Engineer: The target is a putative beta-hydroxyacyl-[acyl-carrier-protein] dehydratase from Planctomycetota: MRWIWLDRILELEPRRRCVAVRAVTLGEDVMHDHFPASPPDARGVARPRPPLRRPLPCMPRTLIIEGMAQTAGILVGHADDFQQKVILAKIGRASFTDALAVPGTTLRHTATIDRLDDGGASTAGTVELLHPDGRGPEPLAEVELMFSHVDRNRQGLSFPEGNFVFTGQLYDLLVRSGVSVPPEQP

The starting design is a 67-residue minibinder: SSNYEYRQRFFFQFIILRVLINQAIEEGDKEEARYLLSEMKRFVKASGMEDYPEVKKVIEEFEKILR

Predicted structure:
């Protein structure tokens, strides 16, 4: 499975702002069970679900934040032409409205840079629901993120096990969105 | 490799869950925190990461706080 939680970049203003979208679909298992207790194929038995605080199907809040992290990470990585690896250093605050990202809606992520320097960046993120029935965008989440840079060409540096926000798996997203990218390195 | 990507995917989601649980605790919403902790345990089990020391430590800390 590709680890891509965005369908398309709609807007990228260098060093300032990135807007991306992600459709919420009925056919994805994660919409129906956010954190399954066991694999479906282990015994051929229907898995019990814990009592829910919010109705299903919907996009998990963790994957909404993941989509914002990918949106903001692309913005930060683009700032230096993807020459350095971008690591999510911290999630500052992630707040949600009562809205649910149900199948048939589309998430719209907007990331803006608050601070950008040689050591990293901070971004403000907003997530909105786009409805198929023509009503206006509905607020869903606000996400504050902080990123660090790691020089991937640095000799002897042991990369920590951790979260690289921008990976080669996002290459197809960038190309399909018309974003200029460096060639993949061998 | 694919192994590196699998571990990156797991730890990314695990870290996000940890942040959301901490926020719920900080806000005094213990019901949300307990709900998210039960979901974290399911995710860890489904991912085969139950015995990973850092993961066990985080879950044990939350269990202590949220008894």
């Amino acid at each position: 499975m590709r680890w891509i939680w965005l369908d398309r970049i709609l807007e990228l203003e260098p060093r300032r702002r990135c807007v991306a979208v992600r459709a919420v679909t009925l056919g994805e298992d994660v919409m129906h069970d956010h954190f399954p207790a066991s694999p479906p194929d282990a015994r051929g038995v229907a898995r019990p679900r814990p009592p829910l605080r919010r109705p299903l199907p919907c996009m998990p809040r963790t994957l909404i934040i993941e989509g914002m992290a990918q949106t903001a990470g692309i913005l930060v990585g683009h700032a230096d032409d993807f020459q350095q690896k971008v690591i999510l250093a911290k999630i500052g605050r992630a707040s949600f409205t009562d809205a649910l990202a149900v199948p048939g809606t589309t998430l719209r992520h907007t990331a803006t840079i608050d601070r950008l320097d040689d050591g990293g960046a901070s971004t403000a993120g907003t997530v909105e629901l786009l409805h198929p029935d023509g009503r206006g965008p509905e607020p869903l989440a606000e996400v504050e993120l902080m990123f660090s840079h790691v020089d991937r060409n640095r000799q002897g540096l042991s990369f920590p096990e951790g979260n690289f926000v921008f990976t080669g798996q996002l290459y197809d997203l960038l190309v399909r969105s018309g974003v200029s990218v460096p060639p993949e390195q061998p | 490799s694919s192994n590196y990507e699998y571990r990156q995917r797991f730890f990314f989601q695990f870290i996000i869950l940890r942040v959301l649980i901490n926020q719920a605790i900080e806000e005094g919403d213990k019901e949300e925190a307990r709900y998210l902790l039960s979901e974290m345990k399911r995710f860890v089990k489904a991912s085969g990461m139950e015995d990973y020391p850092e993961v066990k430590k985080v879950i044990e800390e939350f269990e202590k706080i949220l008894r």

Where does it sit?

Analyst: Its first helix lies across the target's helical Thr62, Ile65 and Glu66 and strand residues Ile91 to Ala94. Its second meets target loops carrying Phe35, Arg53 and Arg54. All structures and outcomes here are computed, with no experiment behind them.

Engineer: Binder Ile16 packs on target Thr62, Ile65 and Ile91, and binder Gln23 hydrogen-bonds to the target's Ala94 backbone. How does Ile16Phe + Gln23Lys rank?

Analyst: Far below the start in predicted binding, with no reliable pose. Crowding or a lost hydrogen bond could be responsible.

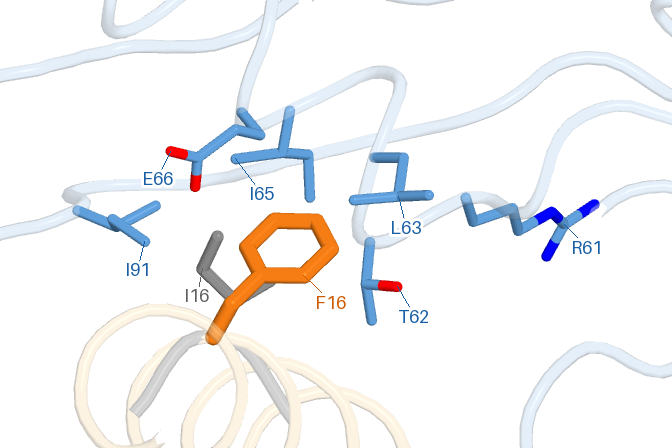
Ile16Phe laid onto the earlier pose near Thr62, Ile65 and Ile91, with the old side chain gray, the new orange and target residues blue. Only one of the repeated predictions is pictured each time, with dashes for its possible hydrogen bonds; the text follows the consensus of the predictions, so the two can differ.

Engineer: Gln23 also rests against target Arg93. Is Gln23Leu alone a better binder?

Analyst: No, predicted far worse, without a dependable pose. Leucine's side chain cannot hydrogen-bond, suggesting that the amide anchors the helix to this strand.

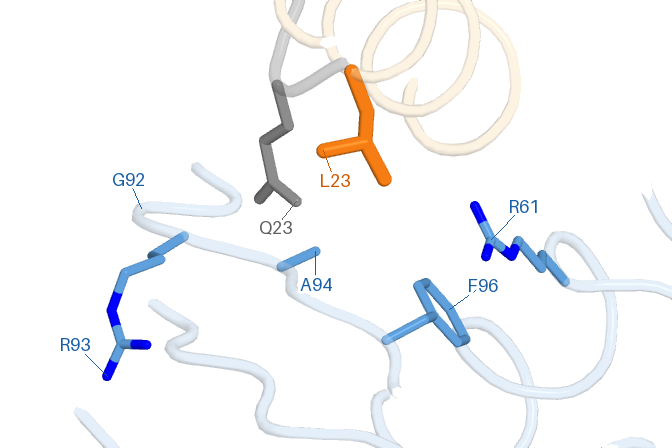
Gln23Leu near target Arg93 and Ala94.

Engineer: What comes of Tyr4Phe + Phe11Leu + Gln13Val? Tyr4 grazes the target, Phe11 has no stable partner, and Gln13 hydrogen-bonds to target Thr62.

Analyst: A predicted reduction. Leu11 reaches target Phe159 and Val13 touches target Trp3 and Phe35, but the Thr62 bond disappears, a plausible cost.

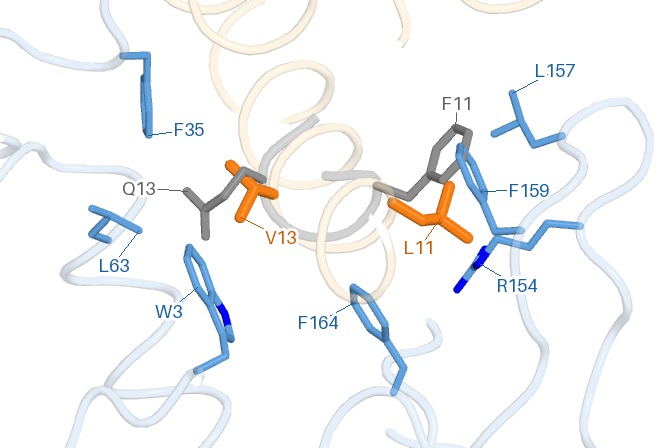
Gln13Val and Phe11Leu near target Trp3, Phe35 and Phe159.

Engineer: Glu5 brushes target Gln169, Arg9 packs on target Trp3, and Lys45 holds nothing. Where does Glu5Val + Arg9Lys + Lys45Arg rank?

Analyst: Level with the start in the predictions. Lys9 keeps Trp3 and adds target Met1, while Arg45 meets target Arg47, where like charges may offset the packing.

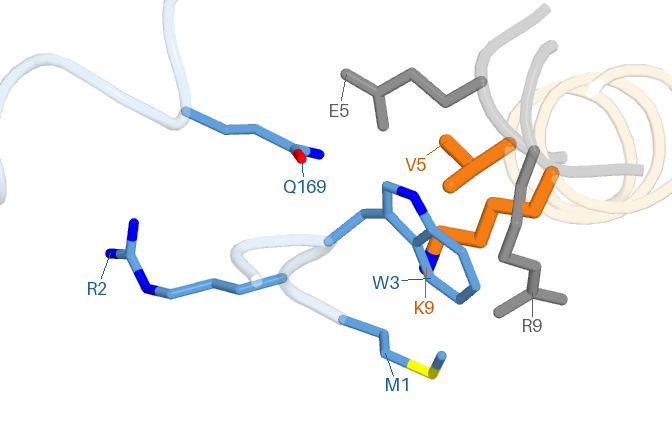
Arg9Lys and Glu5Val near target Met1, Trp3 and Gln169.

Engineer: Tyr52, in a binder loop, skims target Glu161. Is Tyr52Trp better?

Analyst: No, predicted comparable. Tryptophan finds no lasting contact, so the position seems peripheral.

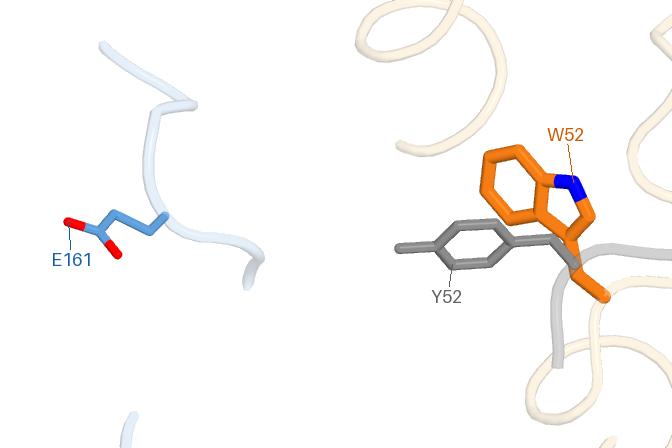
Tyr52Trp near target Glu161.

Engineer: And the outcome of Gln8Tyr + Phe11Ser? Gln8 only grazes target Gly162 to Phe164, and Phe11 is unengaged.

Analyst: No meaningful predicted shift. Tyr8 packs on target Trp3, Asn163 and Phe164, and Ser11 hydrogen-bonds to the target's Pro160 backbone. These additions apparently bring no net benefit.

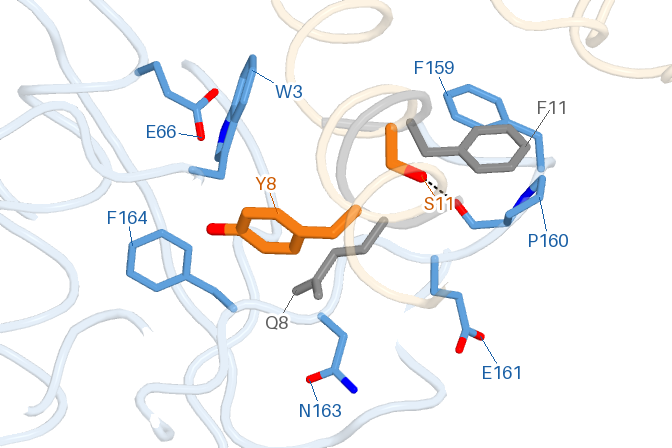
Gln8Tyr and Phe11Ser near target Trp3, Pro160 and Phe164.

Engineer: How does Arg9His rank, replacing the arginine against target Trp3?

Analyst: Above the start in predicted binding, making it the best design so far. Histidine keeps Trp3, and its compact ring may fit better. Binder Gln13 gains a bond to the target's Thr62 backbone, but it also does in the level Lys9 mutant, so that hardly explains the gain.

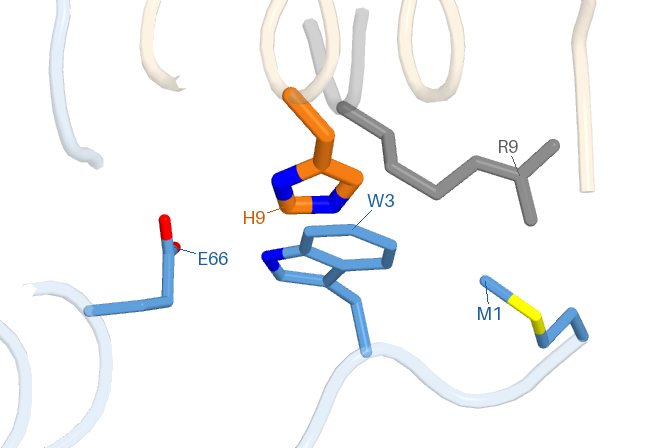
Arg9His near target Trp3 and Glu66.

Engineer: Gln23 holds target Ala94, and Glu32 forms salt bridges with target Arg53, Arg54 and Arg61. Does Gln23Ser + Glu32Asp bind better?

Analyst: No, predicted far worse, with no trustworthy pose. Both side chains shorten and may fall short of their partners.

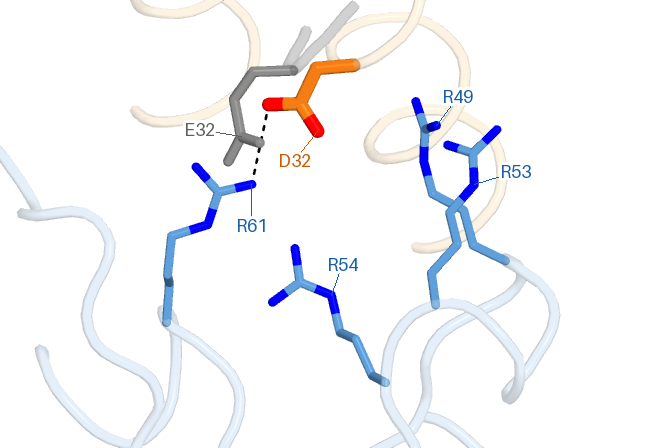
Glu32Asp near target Arg53, Arg54 and Arg61.

Engineer: Ile15 packs on target Leu157 and Phe159, and Leu17 on target Phe35 and Thr62. What does Ile15Ala + Leu17Phe do?

Analyst: It gives a predicted improvement, and both replacements carry forward. Ala15 just brushes target Ile91, while Phe17 keeps leucine's partners. An aromatic ring may suit the target's Phe35, though either replacement could be responsible.

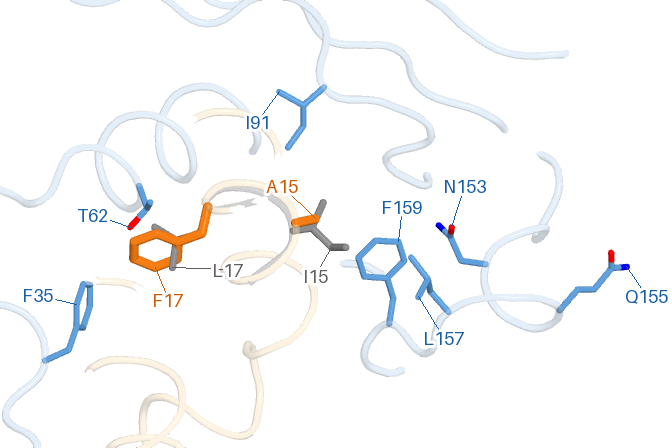
Leu17Phe and Ile15Ala near target Phe35, Thr62 and Phe159.

Engineer: Ile16 sits on target Thr62, Ile65 and Ile91, Tyr35 on target Leu52 and Arg53, and Met49 on no target residue. Where does Ile16Ala + Tyr35Phe + Met49Phe rank?

Analyst: Above the best design so far, by prediction, and all three are kept. Ala16 touches only Thr62, while binder Phe12 gains Ile65 and Ile91, perhaps using the vacated room. Binder Phe35 adds target Arg54, and Phe49 stays off the interface.

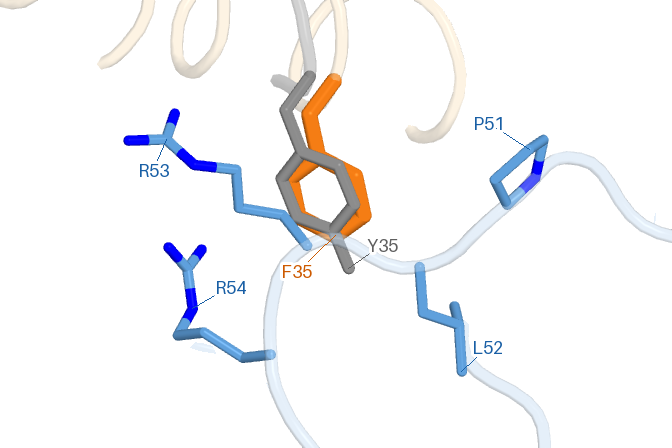
Tyr35Phe near target Leu52, Arg53 and Arg54.

Engineer: Is Ala16Leu + Glu31Lys + Glu39Ile better? Ala16 touches target Thr62, Glu31 grazes target Arg53, and Glu39 packs on target Phe35.

Analyst: No, predicted far worse, and the pose becomes uncertain. Leucine may crowd the interface, and losing two acids while adding lysine probably suits the arginine-rich loop poorly.

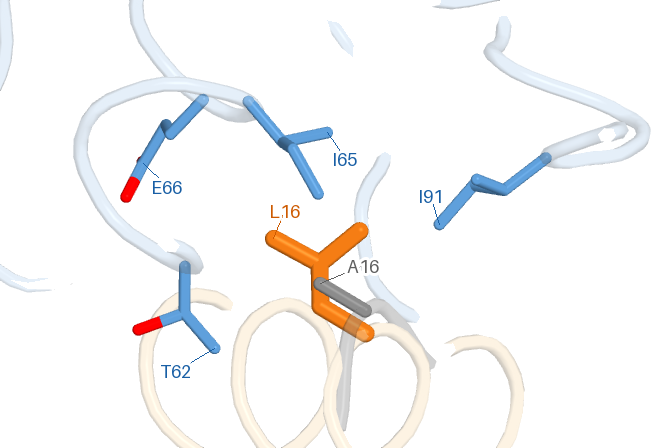
Ala16Leu near target Thr62, Ile65 and Ile91.

Engineer: What about Glu5Gln + Ala16Leu + Asp29Pro? Here Glu5 packs on target Gln169, Ala16 on target Thr62, and Asp29 pairs with target Arg53.

Analyst: A large predicted reduction. The pose shifts, Leu16 takes target Ile65 and Ile91 from binder Phe12, and Pro29 loses the salt bridge. Either change could contribute.

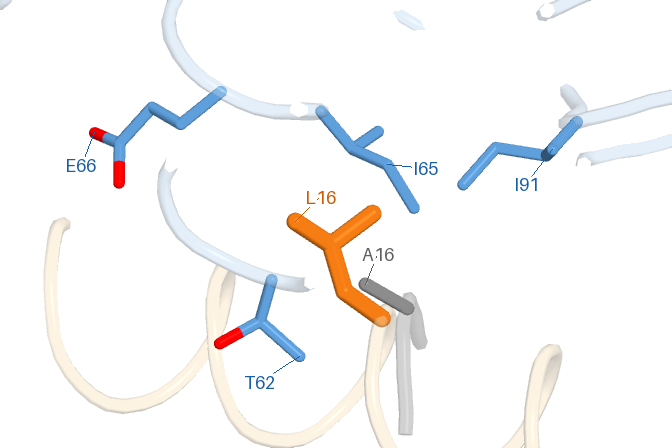
Ala16Leu beside target Thr62, Ile65, Glu66 and Ile91.

Engineer: His9 now packs on target Trp3 and Trp5 and hydrogen-bonds to target Glu66. How does His9Tyr rank?

Analyst: Below the best design so far in predicted binding. Tyrosine loses all three and meets target Leu63 instead. The niche seems to prefer histidine's smaller polar ring.

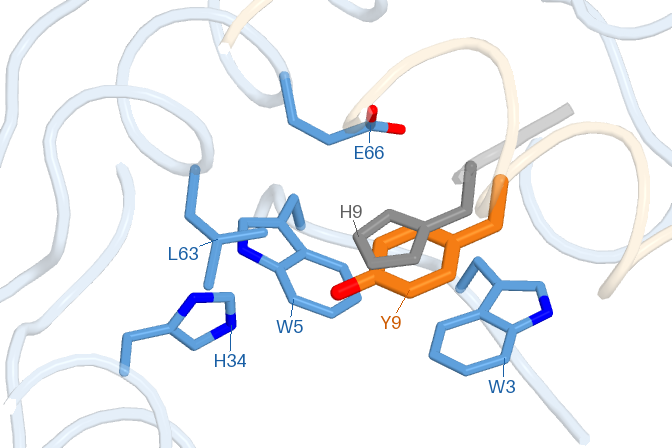
His9Tyr near target Trp3, Trp5, Leu63 and Glu66.

Engineer: Gln23 bonds to the target's Ala94 backbone, and Arg42 to its Phe35 backbone, while packing on its Pro36, Ala37 and Pro50. Is Gln23Thr + Arg42Ala better?

Analyst: No, predicted worse. Both bonds vanish, as does binder Glu27's salt bridge with target Arg93. The shorter side chains probably lack the reach.

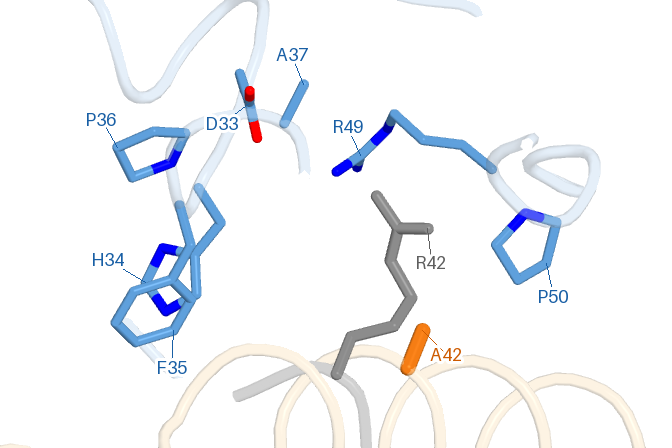
Arg42Ala near target Phe35, Pro36 and Pro50.

Engineer: Ala16 touches target Thr62, and binder Phe35 lies along target Leu52 to Arg54. What comes of reverting both, Ala16Ile + Phe35Tyr?

Analyst: A predicted reduction. Binder Phe12 again gives up target Ile65 and Ile91 to residue 16, and Tyr35 loses Arg54. Phe49 remains, so the earlier gain likely involves position 16, 35 or both.

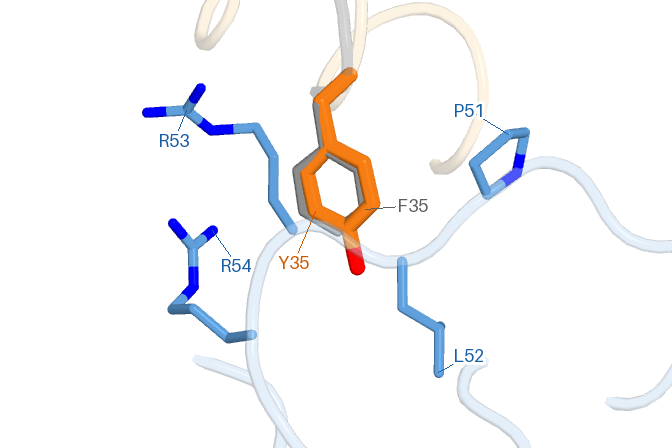
Phe35Tyr near target Leu52, Arg53 and Arg54.

Engineer: Gln13 hydrogen-bonds to target Thr62 and Glu66. Where does Gln13Glu rank?

Analyst: Level with the best design so far, as modelled. Glutamate keeps a Thr62 bond and packs on target Leu63. That may be enough, despite the like charge of Glu66.

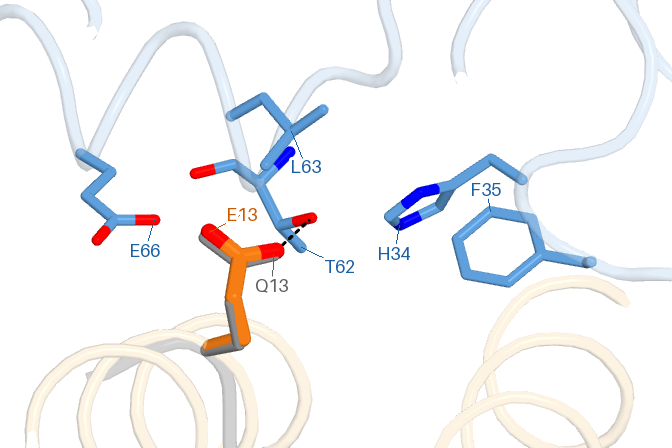
Gln13Glu near target Thr62, Leu63 and Glu66.

Engineer: Phe14 has no stable target contact, and Ala46 skims target Pro36 and Ala37. Is Phe14Tyr + Ala46Pro better?

Analyst: No, predicted comparable. Tyr14 reaches target Leu157 and Pro46 holds nothing, suggesting that both positions are marginal.

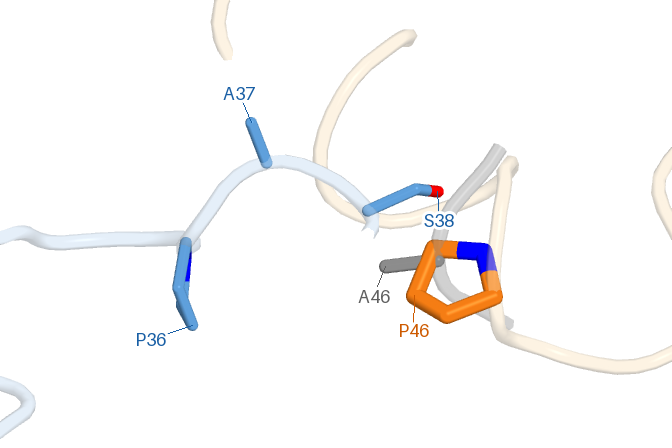
Ala46Pro near target Pro36 and Ala37.

Engineer: Which design is best overall?

Analyst: The one carrying Arg9His + Ile15Ala + Ile16Ala + Leu17Phe + Tyr35Phe + Met49Phe, predicted to bind far better than the start, with a confidently modelled interface: SSNYEYRQHFFFQFAAFRVLINQAIEEGDKEEARFLLSEMKRFVKASGFEDYPEVKKVIEEFEKILR

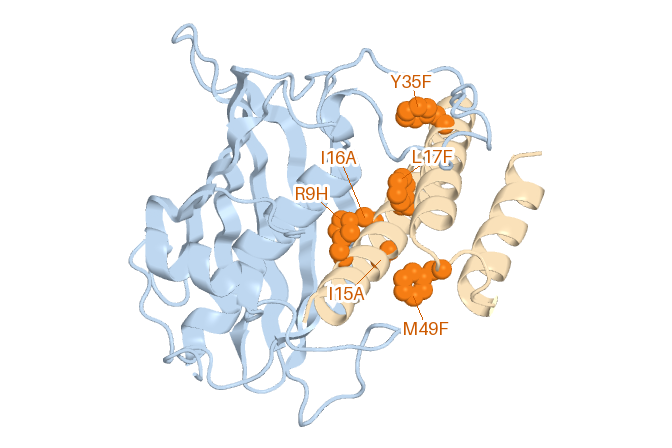
The final complex, with the target pale blue, the binder pale orange and side chains that differ from the start as orange spheres.

Engineer: What does this target want from a binder?

Analyst: On the first helix, the predictions favor histidine at 9 against target Trp3, Trp5 and Glu66, a Thr62 hydrogen-bond partner at 13, and glutamine at 23 for the Ala94 backbone. They also favor a small residue at 16, leaving target Ile65 and Ile91 to binder Phe12.

Beyond that, they favor phenylalanines at 17 and 35, Arg42 reaching the target's Phe35 backbone, and acids at 27, 29 and 32 facing target arginines. The evidence for positions other than 9 and 23 comes largely from combined replacements and modelled contacts.

The predictions weigh against tyrosine at 9, bulk at 16, replacing Gln23, and stripping acids from beside the target's Arg53 loop.